Nanobody design against the tail assembly chaperone of Adonisia turfae

Target, the tail assembly chaperone (possibly a single domain): MLLKYNPRKVQPAAQGVRYLDGVPIRPGINYDLSEGQIETIKAHPSLSRYEEWGAIEWVKGGGEVEAKPEAKSEADKLARLGALDDLTVDEAEKIVDVEHDVDLLQAWANRDKRVTLRNAINQRISEVQEGRA

Starting nanobody, numbered sequentially along its chain: QVQLQESGGGLVQAGGSLRLSCTASGRTFSINLMGWFRQAPGKEREFVATVNRNGGITDYADSVKGRFTISRDNAKNTVYLQMNSLKPEDTAVYYCAATRRLGPGSLLFSIYWGQGTQVTVSS

Co-folded model of the target and the binder:
């Protein structure tokens, strides 16, 4: 069973990540919670109130879907692959300037059509490969 | 704040076709990538296909290239996976996935998953 969190049903309505005894719960289905984190949430004195509001639901399927490190890492890589897509060139360049993963930088350069950004990415690749970064 | 609901799974003969749909609800304006993963019994969940926000960039696993097509209708907050020339090896639970950037300029993303839809391809 997975924890599904809808912050809009909290009273008063909330947004974003909520922490219950230090365990982060995200809007939507929380597939990355450990067994111990789940037990912490289940022991939380406010859980029944969240359930009564419908803000926390226990949904089928998550415990049966193993998120092996490779599968989780693959999804994280895909999220980072699209990281520049919705940023301005100025915002994206700030991210490029601190990235050290040459394979990711190359994938960004292959993906993005904006010439100024591609030039900045290619320069960053050179800096990392030369050891100046 | 993003919920994903898959549909379109079922039983189909080898060589047949299915179209999967995944509809997003909640704060859908912040969704970046949408896509599909699949998991066969006893196997790792594996990447199938993704499409970016404006539909201009798609990626496919090698095993499905030329047979599967991903598309996205932002007006309906829906991603589709058209699966043609299906093989028994395509049998799996198919999961919709979506990413959301956690803040302006952040490298942190939330990943949302659907509950999955079963696709079974018989010979």
């Amino acid at each position: 069973m997975l924890l599904k969190y809808n912050p809009r049903k909290v009273q008063p309505a909330a947004q974003g990540v909520r922490y219950l005894d230090g365990v982060p719960i995200r809007p939507g289905i929380n597939y990355d919670l450990s067994e111990g984190q789940i037990e912490t949430i289940k022991a939380h004195p406010s859980l029944s109130r969240y359930e009564e509001w419908g803000a926390i639901e226990w949904v089928k399927g998550g415990g049966e879907v193993e998120a092996k490190p490779e599968a989780k890492s693959e999804a994280d890589k895909l999220a980072r692959l699209g990281a520049l897509d919705d940023l301005t060139v100025d915002e994206a360049e700030k991210i490029v300037d601190v990235e050290h993963d040459v394979d990711l930088l190359q994938a960004w350069a292959n993906r993005d059509k904006r010439v100024t950004l591609r030039n900045a990415i290619n320069q960053r690749i050179s800096e990392v490969q030369e050891g100046r970064a | 704040q993003v919920q994903l609901q898959e549909s379109g799974g079922g039983l189909v003969q080898a060589g047949g076709s299915l179209r999967l749909s995944c509809t997003a609800s909640g704060r859908t304006f912040s969704i970046n990538l949408m896509g599909w993963f699949r998991q066969a019994p006893g196997k790792e969940r594996e990447f199938v296909a993704t499409v970016n926000r404006n539909g201009g960039i798609t990626d496919y696993a090698d095993s499905v290239k030329g047979r599967f097509t991903i598309s996205r209708d932002n007006a309906k907050n829906t991603v589709y996976l058209q699966m043609n020339s299906l093989k028994p090896e395509d049998t799996a639970v198919y999961y919709c996935a979506a990413t959301r950037r956690l803040g302006p300029g952040s490298l942190l993303f939330s990943i949302y998953w659907g509950q999955g839809t079963q696709v079974t391809v018989s010979s």

All structures and binding outcomes here are a model's predictions, not measurements.

The first step put glutamine in place of Ile57 in the binder's CDR2 and lysine in place of Arg101 in CDR3, and was predicted to weaken binding. The variant had no reliable pose. Ile57 had rested against target Arg111, while Arg101 had bonded to target Asp86 and the Ala83 backbone, an arrangement lysine may struggle to reproduce. The starting nanobody remained the working design.

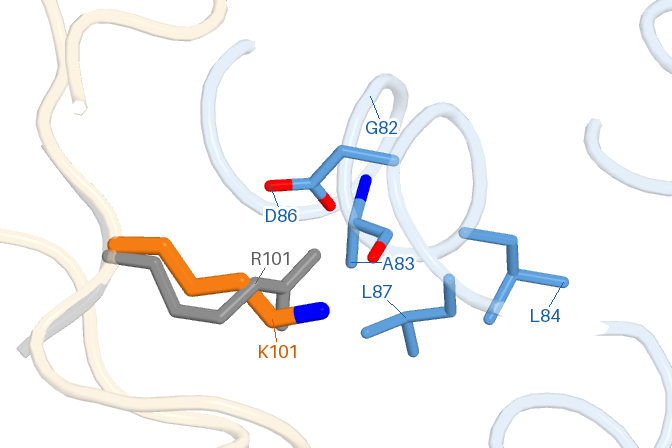
Lysine (orange) in place of Arg101 (gray), overlaid on the earlier pose near target Ala83, Asp86 and Leu87 (blue). The close-ups each come from a single predicted structure, whose polar contacts are dashed; the discussion ignores those that don't recur across predictions.

Serine in place of Leu33 in CDR1, with glutamate in place of Ile111, was also predicted to weaken binding. No dependable pose emerged. Leu33 had covered target Leu78 and Gly82, and Ile111 had met target Ala75 and Asp76, so the pair probably sacrificed hydrophobic packing while bringing acids together.

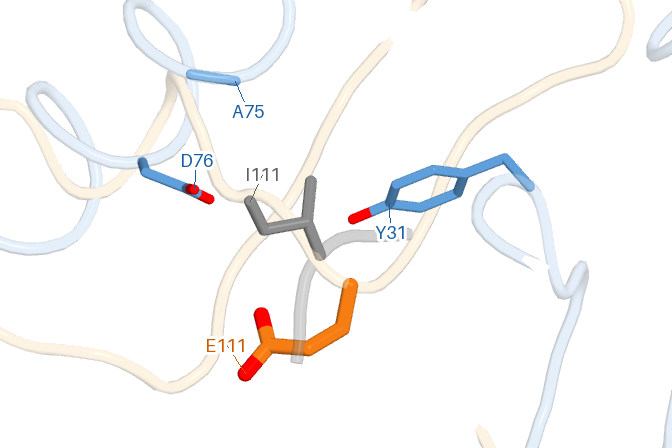
Glutamate in place of Ile111, overlaid on the earlier pose near target Ala75 and Asp76.

Glutamine in place of Arg27 and histidine in place of Tyr112 left predicted binding about unchanged. Neither original residue had consistently touched the target. The pose moved and His112 grazed target Val65, but the pair was not kept.

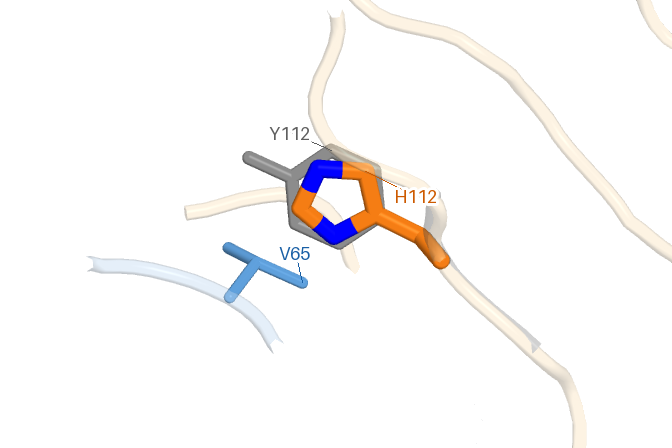
Histidine in place of Tyr112 near target Val65, with the old binder overlaid on the new pose.

Aspartate in place of Leu108 and glutamine in place of Ser110 were predicted to strengthen binding greatly. Both CDR3 positions had lacked lasting contacts. In a shifted pose, Asp108 lay against target Leu20 and hydrogen-bonded to His44 and the Asp21 backbone. Gln110 bonded to target Arg18 and the backbone of Gln15 and Val17. Together they seemed to fasten CDR3 along a target strand, and this became the working design.

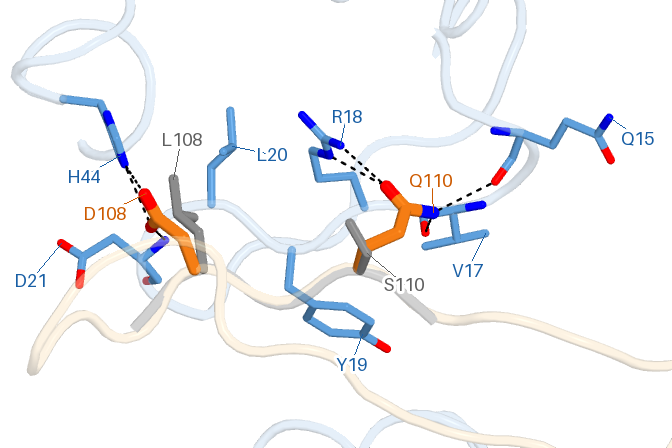
Aspartate in place of Leu108 and glutamine in place of Ser110 near target Val17 to Asp21 and His44, with the old binder overlaid on the new pose.

Predicted binding weakened with lysine in place of Arg53 and asparagine in place of Asp108. The pose shifted, Lys53 touched target Asp86 without the former salt bridge, and Asn108 lost the aspartate's contacts. Asparagine is similar in size, so the carboxylate itself may have mattered.

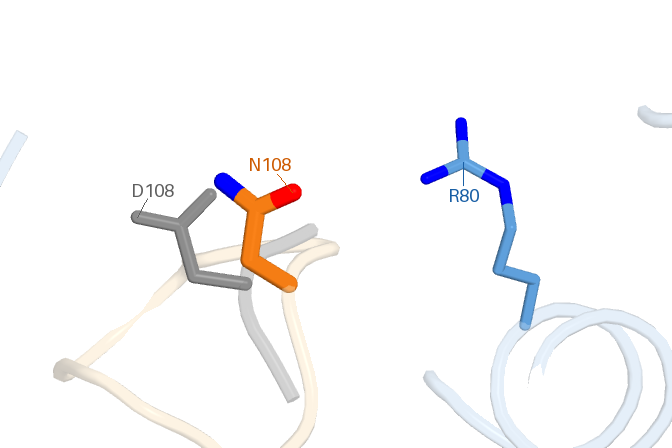
Asparagine in place of Asp108, shown with target Arg80 and the old binder overlaid on the new pose.

Leucine in place of Ile57 and glutamate in place of Asp108 were predicted to weaken binding sharply. As the pose moved, position 57 slid from target Arg111 to Lys113, and Glu108 found no stable partner. Glutamate keeps the charge but may have been too long for the site by target His44.

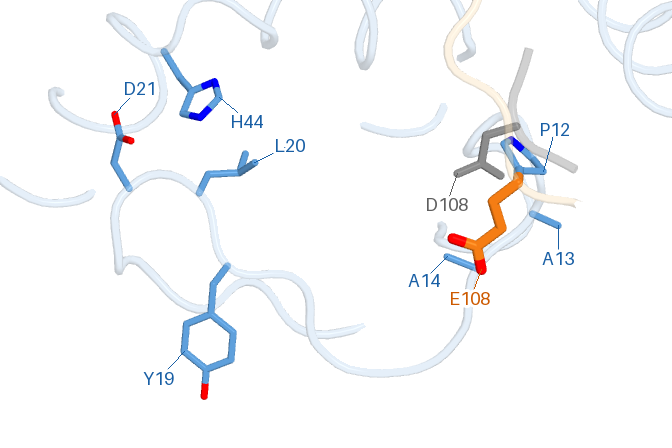
Glutamate in place of Asp108 near target Leu20, Asp21 and His44.

A large predicted weakening followed leucine in place of Asn32 and aspartate in place of Gly105. Leu32 touched target Asp86, but its side chain could not make the asparagine's hydrogen bond to the Gly82 backbone. Gly105 had skimmed target Leu87, Glu91 and Ile95, whereas Asp105 stayed clear, perhaps repelled by Glu91.

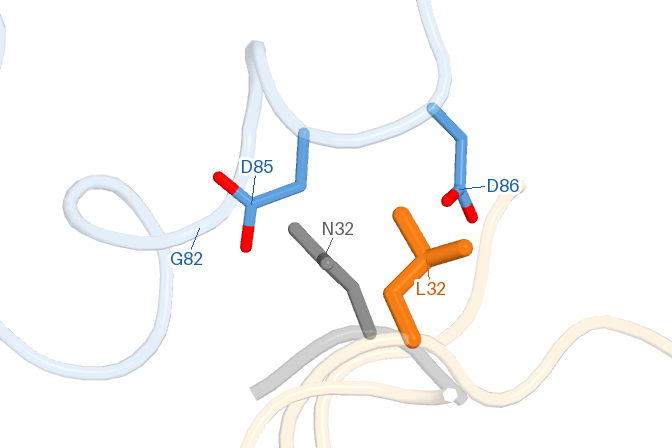
Leucine in place of Asn32 near target Gly82, Asp85 and Asp86.

The next step, valine in place of Ile57 and phenylalanine in place of Leu107, was predicted to weaken binding. Val57 still met target Arg111. Phe107 kept the backbone bonds to target Asp21 and Gly22 and extended its packing to Ala83 and Trp108. These contacts did not explain the loss.

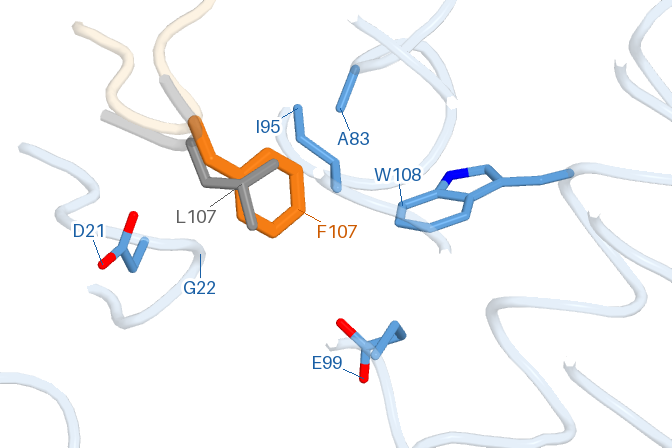
Phenylalanine in place of Leu107 near target Asp21, Gly22, Ile95 and Trp108.

With asparagine in place of Gln110 and threonine in place of Ile111, predicted binding became much weaker. The variant could not be placed with confidence. The shorter amide may have fallen short of glutamine's partners, and threonine offered less hydrophobic surface where Ile111 had met target Tyr19 and Leu78.

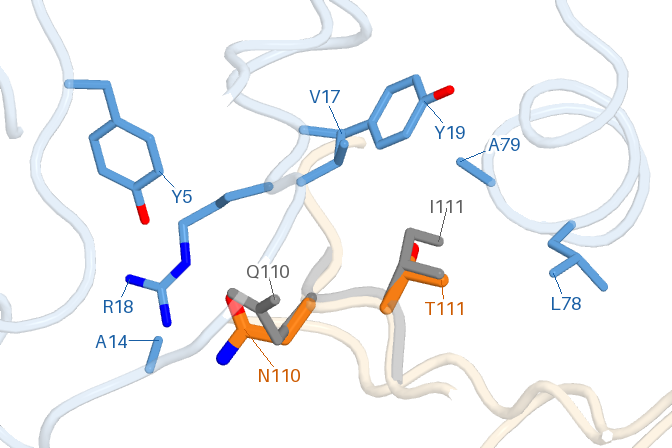
Asparagine in place of Gln110 and threonine in place of Ile111, overlaid on the earlier pose near target Val17, Arg18, Tyr19 and Leu78.

Tyrosine in place of Gly105 and arginine in place of Leu107 were predicted to weaken binding substantially. Tyr105 gained a hydrogen bond to target Glu91 and Arg107 a salt bridge to target Asp21, but binder Arg53 lost its bridge to target Asp86. The added bulk may have disturbed the wider fit.

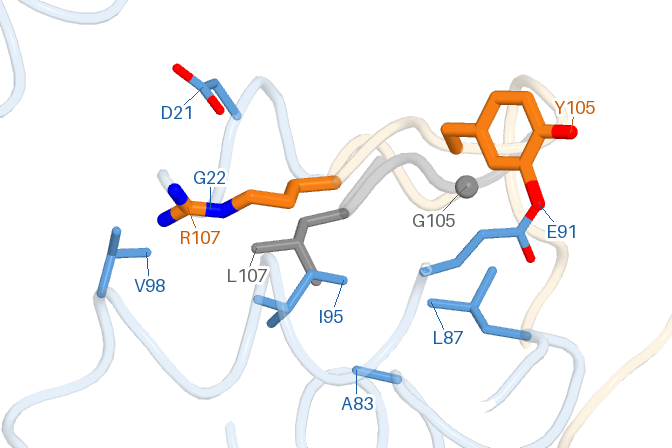
Tyrosine in place of Gly105 and arginine in place of Leu107 near target Asp21, Glu91 and Ile95.

Binding was predicted to weaken greatly with glutamate in place of Gln110 and phenylalanine in place of Ile111. Glu110 formed a salt bridge with target Arg18 but lost the bonds to the Gln15 and Val17 backbone, probably because it lacks an amide donor. Phe111 traded target Tyr19 and Leu78 for Ala79.

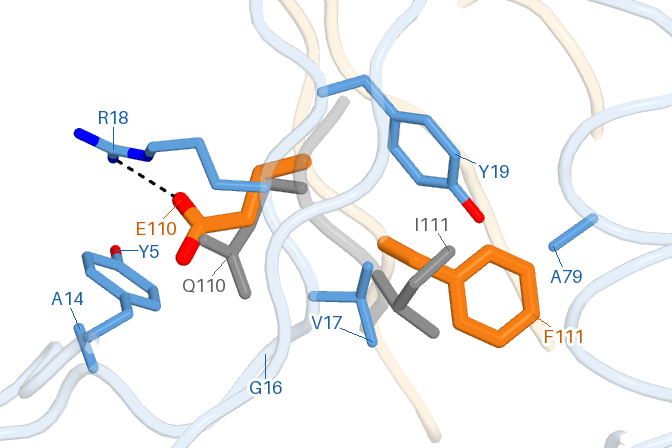
Glutamate in place of Gln110 and phenylalanine in place of Ile111 near target Val17, Arg18, Tyr19 and Ala79.

Asparagine in place of Ala97 and alanine in place of Gly105 weakened predicted binding. Position 97 stayed marginal, brushing target Ala75 instead of Leu78, and Ala105 pressed against target Glu91. The pose shifted, and binder Asn32 and Arg53 lost their bonds to target Gly82 and Asp86. Even a methyl group at 105 may have been unwelcome.

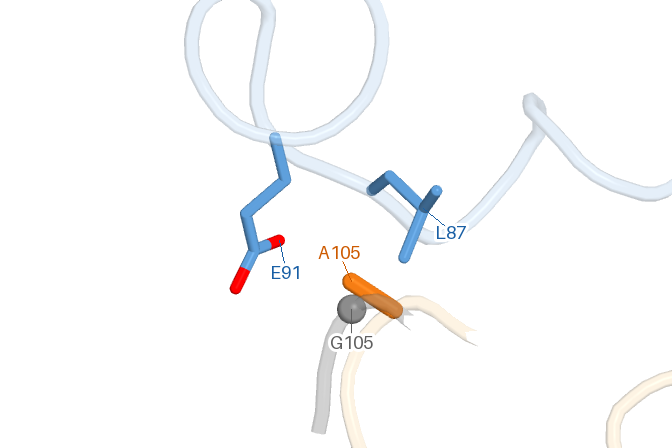
Alanine in place of Gly105 near target Leu87 and Glu91.

Histidine in place of Leu107 and leucine in place of Ile111 were predicted to strengthen binding. Both kept their backbone hydrogen bonds. His107 added packing against target Gly22, and its polar ring may have suited neighboring Asp21, while Leu111 retained target Tyr19 and exchanged Leu78 for Val17. Their separate contributions were unclear, and both entered the working design.

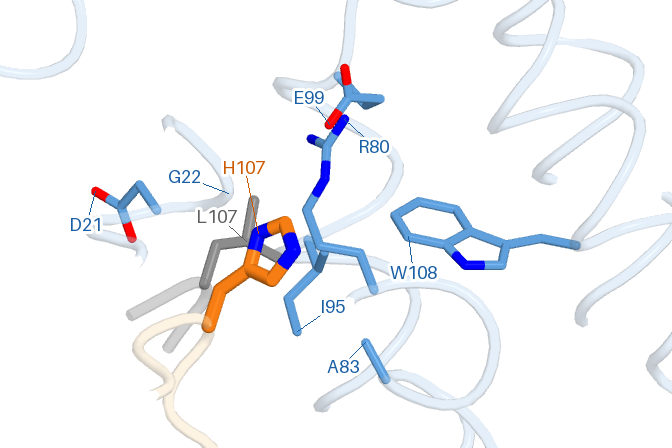
Histidine in place of Leu107 near target Asp21, Gly22 and Ile95.

Aspartate in place of Asn52 and proline in place of Gly105 brought a steep predicted weakening. Asn52 had rested on target Asp85, and Asp52 withdrew, plausibly through charge repulsion. Pro105 lost the glycine's light contacts and may have reshaped CDR3, as binder Arg101 let go of target Ala83 and Leu87.

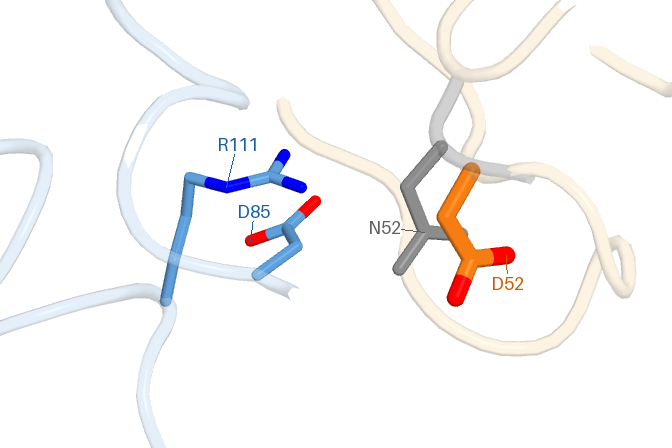
Aspartate in place of Asn52 near target Asp85 and Arg111.

Leucine in place of Asp108 and glutamate in place of Gln110 were predicted to weaken binding severely. No trustworthy pose remained. Leucine's side chain cannot hydrogen-bond to target His44, and glutamate cannot donate to backbone carbonyls, so both polar anchors were probably compromised.

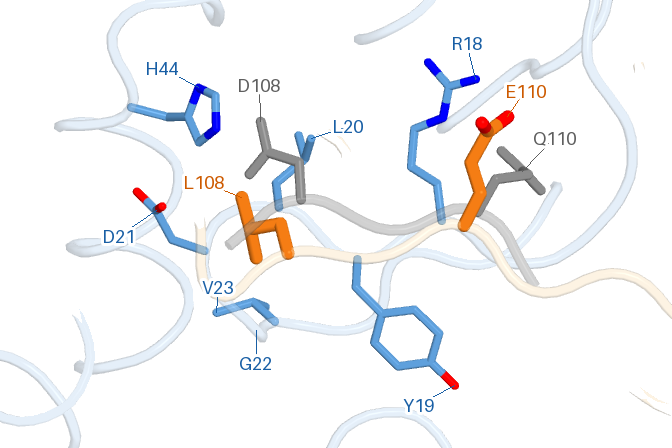
Leucine in place of Asp108 and glutamate in place of Gln110, overlaid on the earlier pose near target Arg18, Leu20, Asp21 and His44.

Predicted binding strengthened with leucine in place of Ile57 and tyrosine in place of Thr99. Leu57 preserved the contact with target Arg111. Thr99 had reached only target Ala79, whereas Tyr99 also covered Tyr19 and Ala75 and hydrogen-bonded to the Ala75 backbone. The ring appeared to link the target's strand and helix, though it was not tested alone. Both replacements joined the working design.

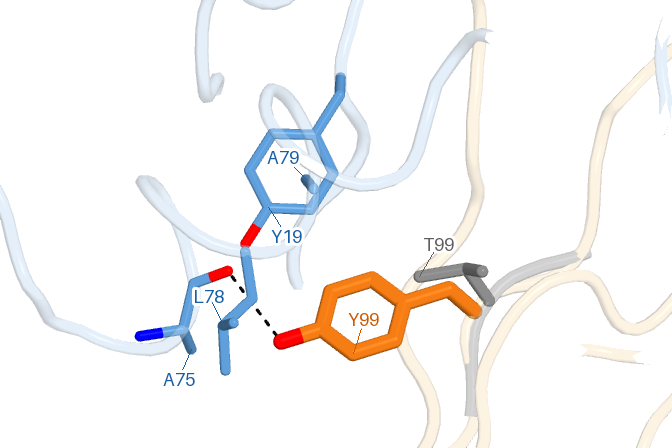
Tyrosine in place of Thr99 near target Tyr19, Ala75 and Ala79.

Threonine in place of Tyr99 and lysine in place of Ser106 were predicted to weaken binding heavily. The pose became uncertain. The tyrosine's packing was gone, but earlier designs had held a pose with Thr99, so a long, charged residue where Ser106 had grazed target Ile95 may also have hurt. The pair was not kept.

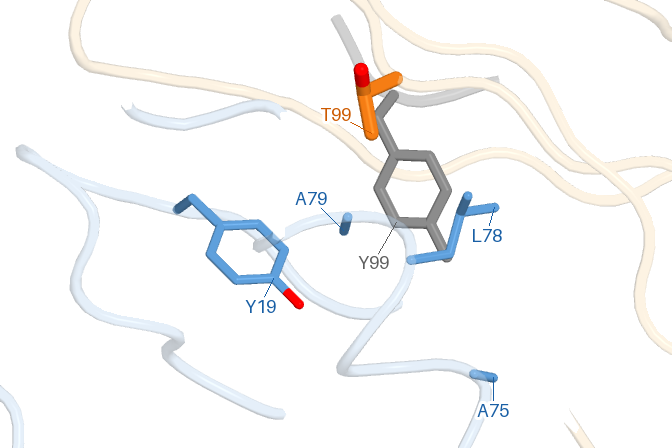
Threonine in place of Tyr99 near target Tyr19, Ala75 and Ala79.

The best design carried the replacements Leu57, Tyr99, His107, Asp108, Gln110 and Leu111. It had a confidently modelled interface and was predicted to bind far more strongly than the starting nanobody.

Final sequence: QVQLQESGGGLVQAGGSLRLSCTASGRTFSINLMGWFRQAPGKEREFVATVNRNGGLTDYADSVKGRFTISRDNAKNTVYLQMNSLKPEDTAVYYCAAYRRLGPGSHDFQLYWGQGTQVTVSS

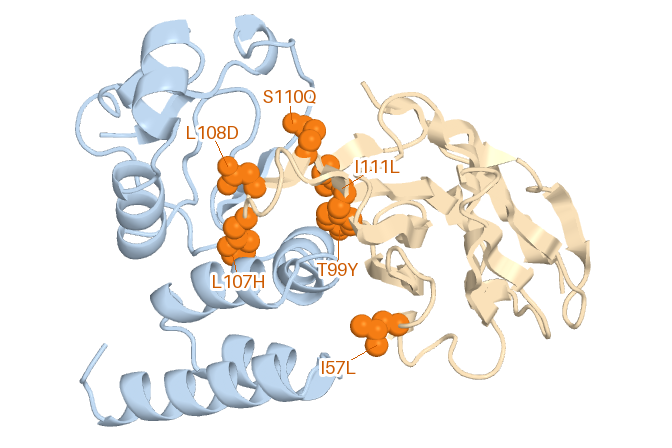
The final complex, with the target pale blue, the binder pale orange and side chains that differ from the start as orange spheres.

For this target, the predictions favor a CDR3 whose residues 107 to 111 pair backbone to backbone with target Val17 to Asp21. That stretch did best with a short carboxylate at 108 for target His44, a full-length amide at 110 for the target backbone and Arg18, histidine at 107 and an aliphatic residue at 111. Tyrosine at 99 spanned target Tyr19 and the Ala75 helix. Elsewhere, the favored design kept binder Phe37 and Phe47 on target Leu78, Asn32 bonded to target Gly82, Arg101 paired with target Asp86, and Leu57 and Asp59 against target Arg111.

The predictions argue against replacing binder Gly105, changing the length or charge at 108 or 110, and placing acids beside target Asp76, Asp85 or Glu91. A new salt bridge did not make up for contacts lost elsewhere. Because replacements came in pairs, each single-position preference remains an inference.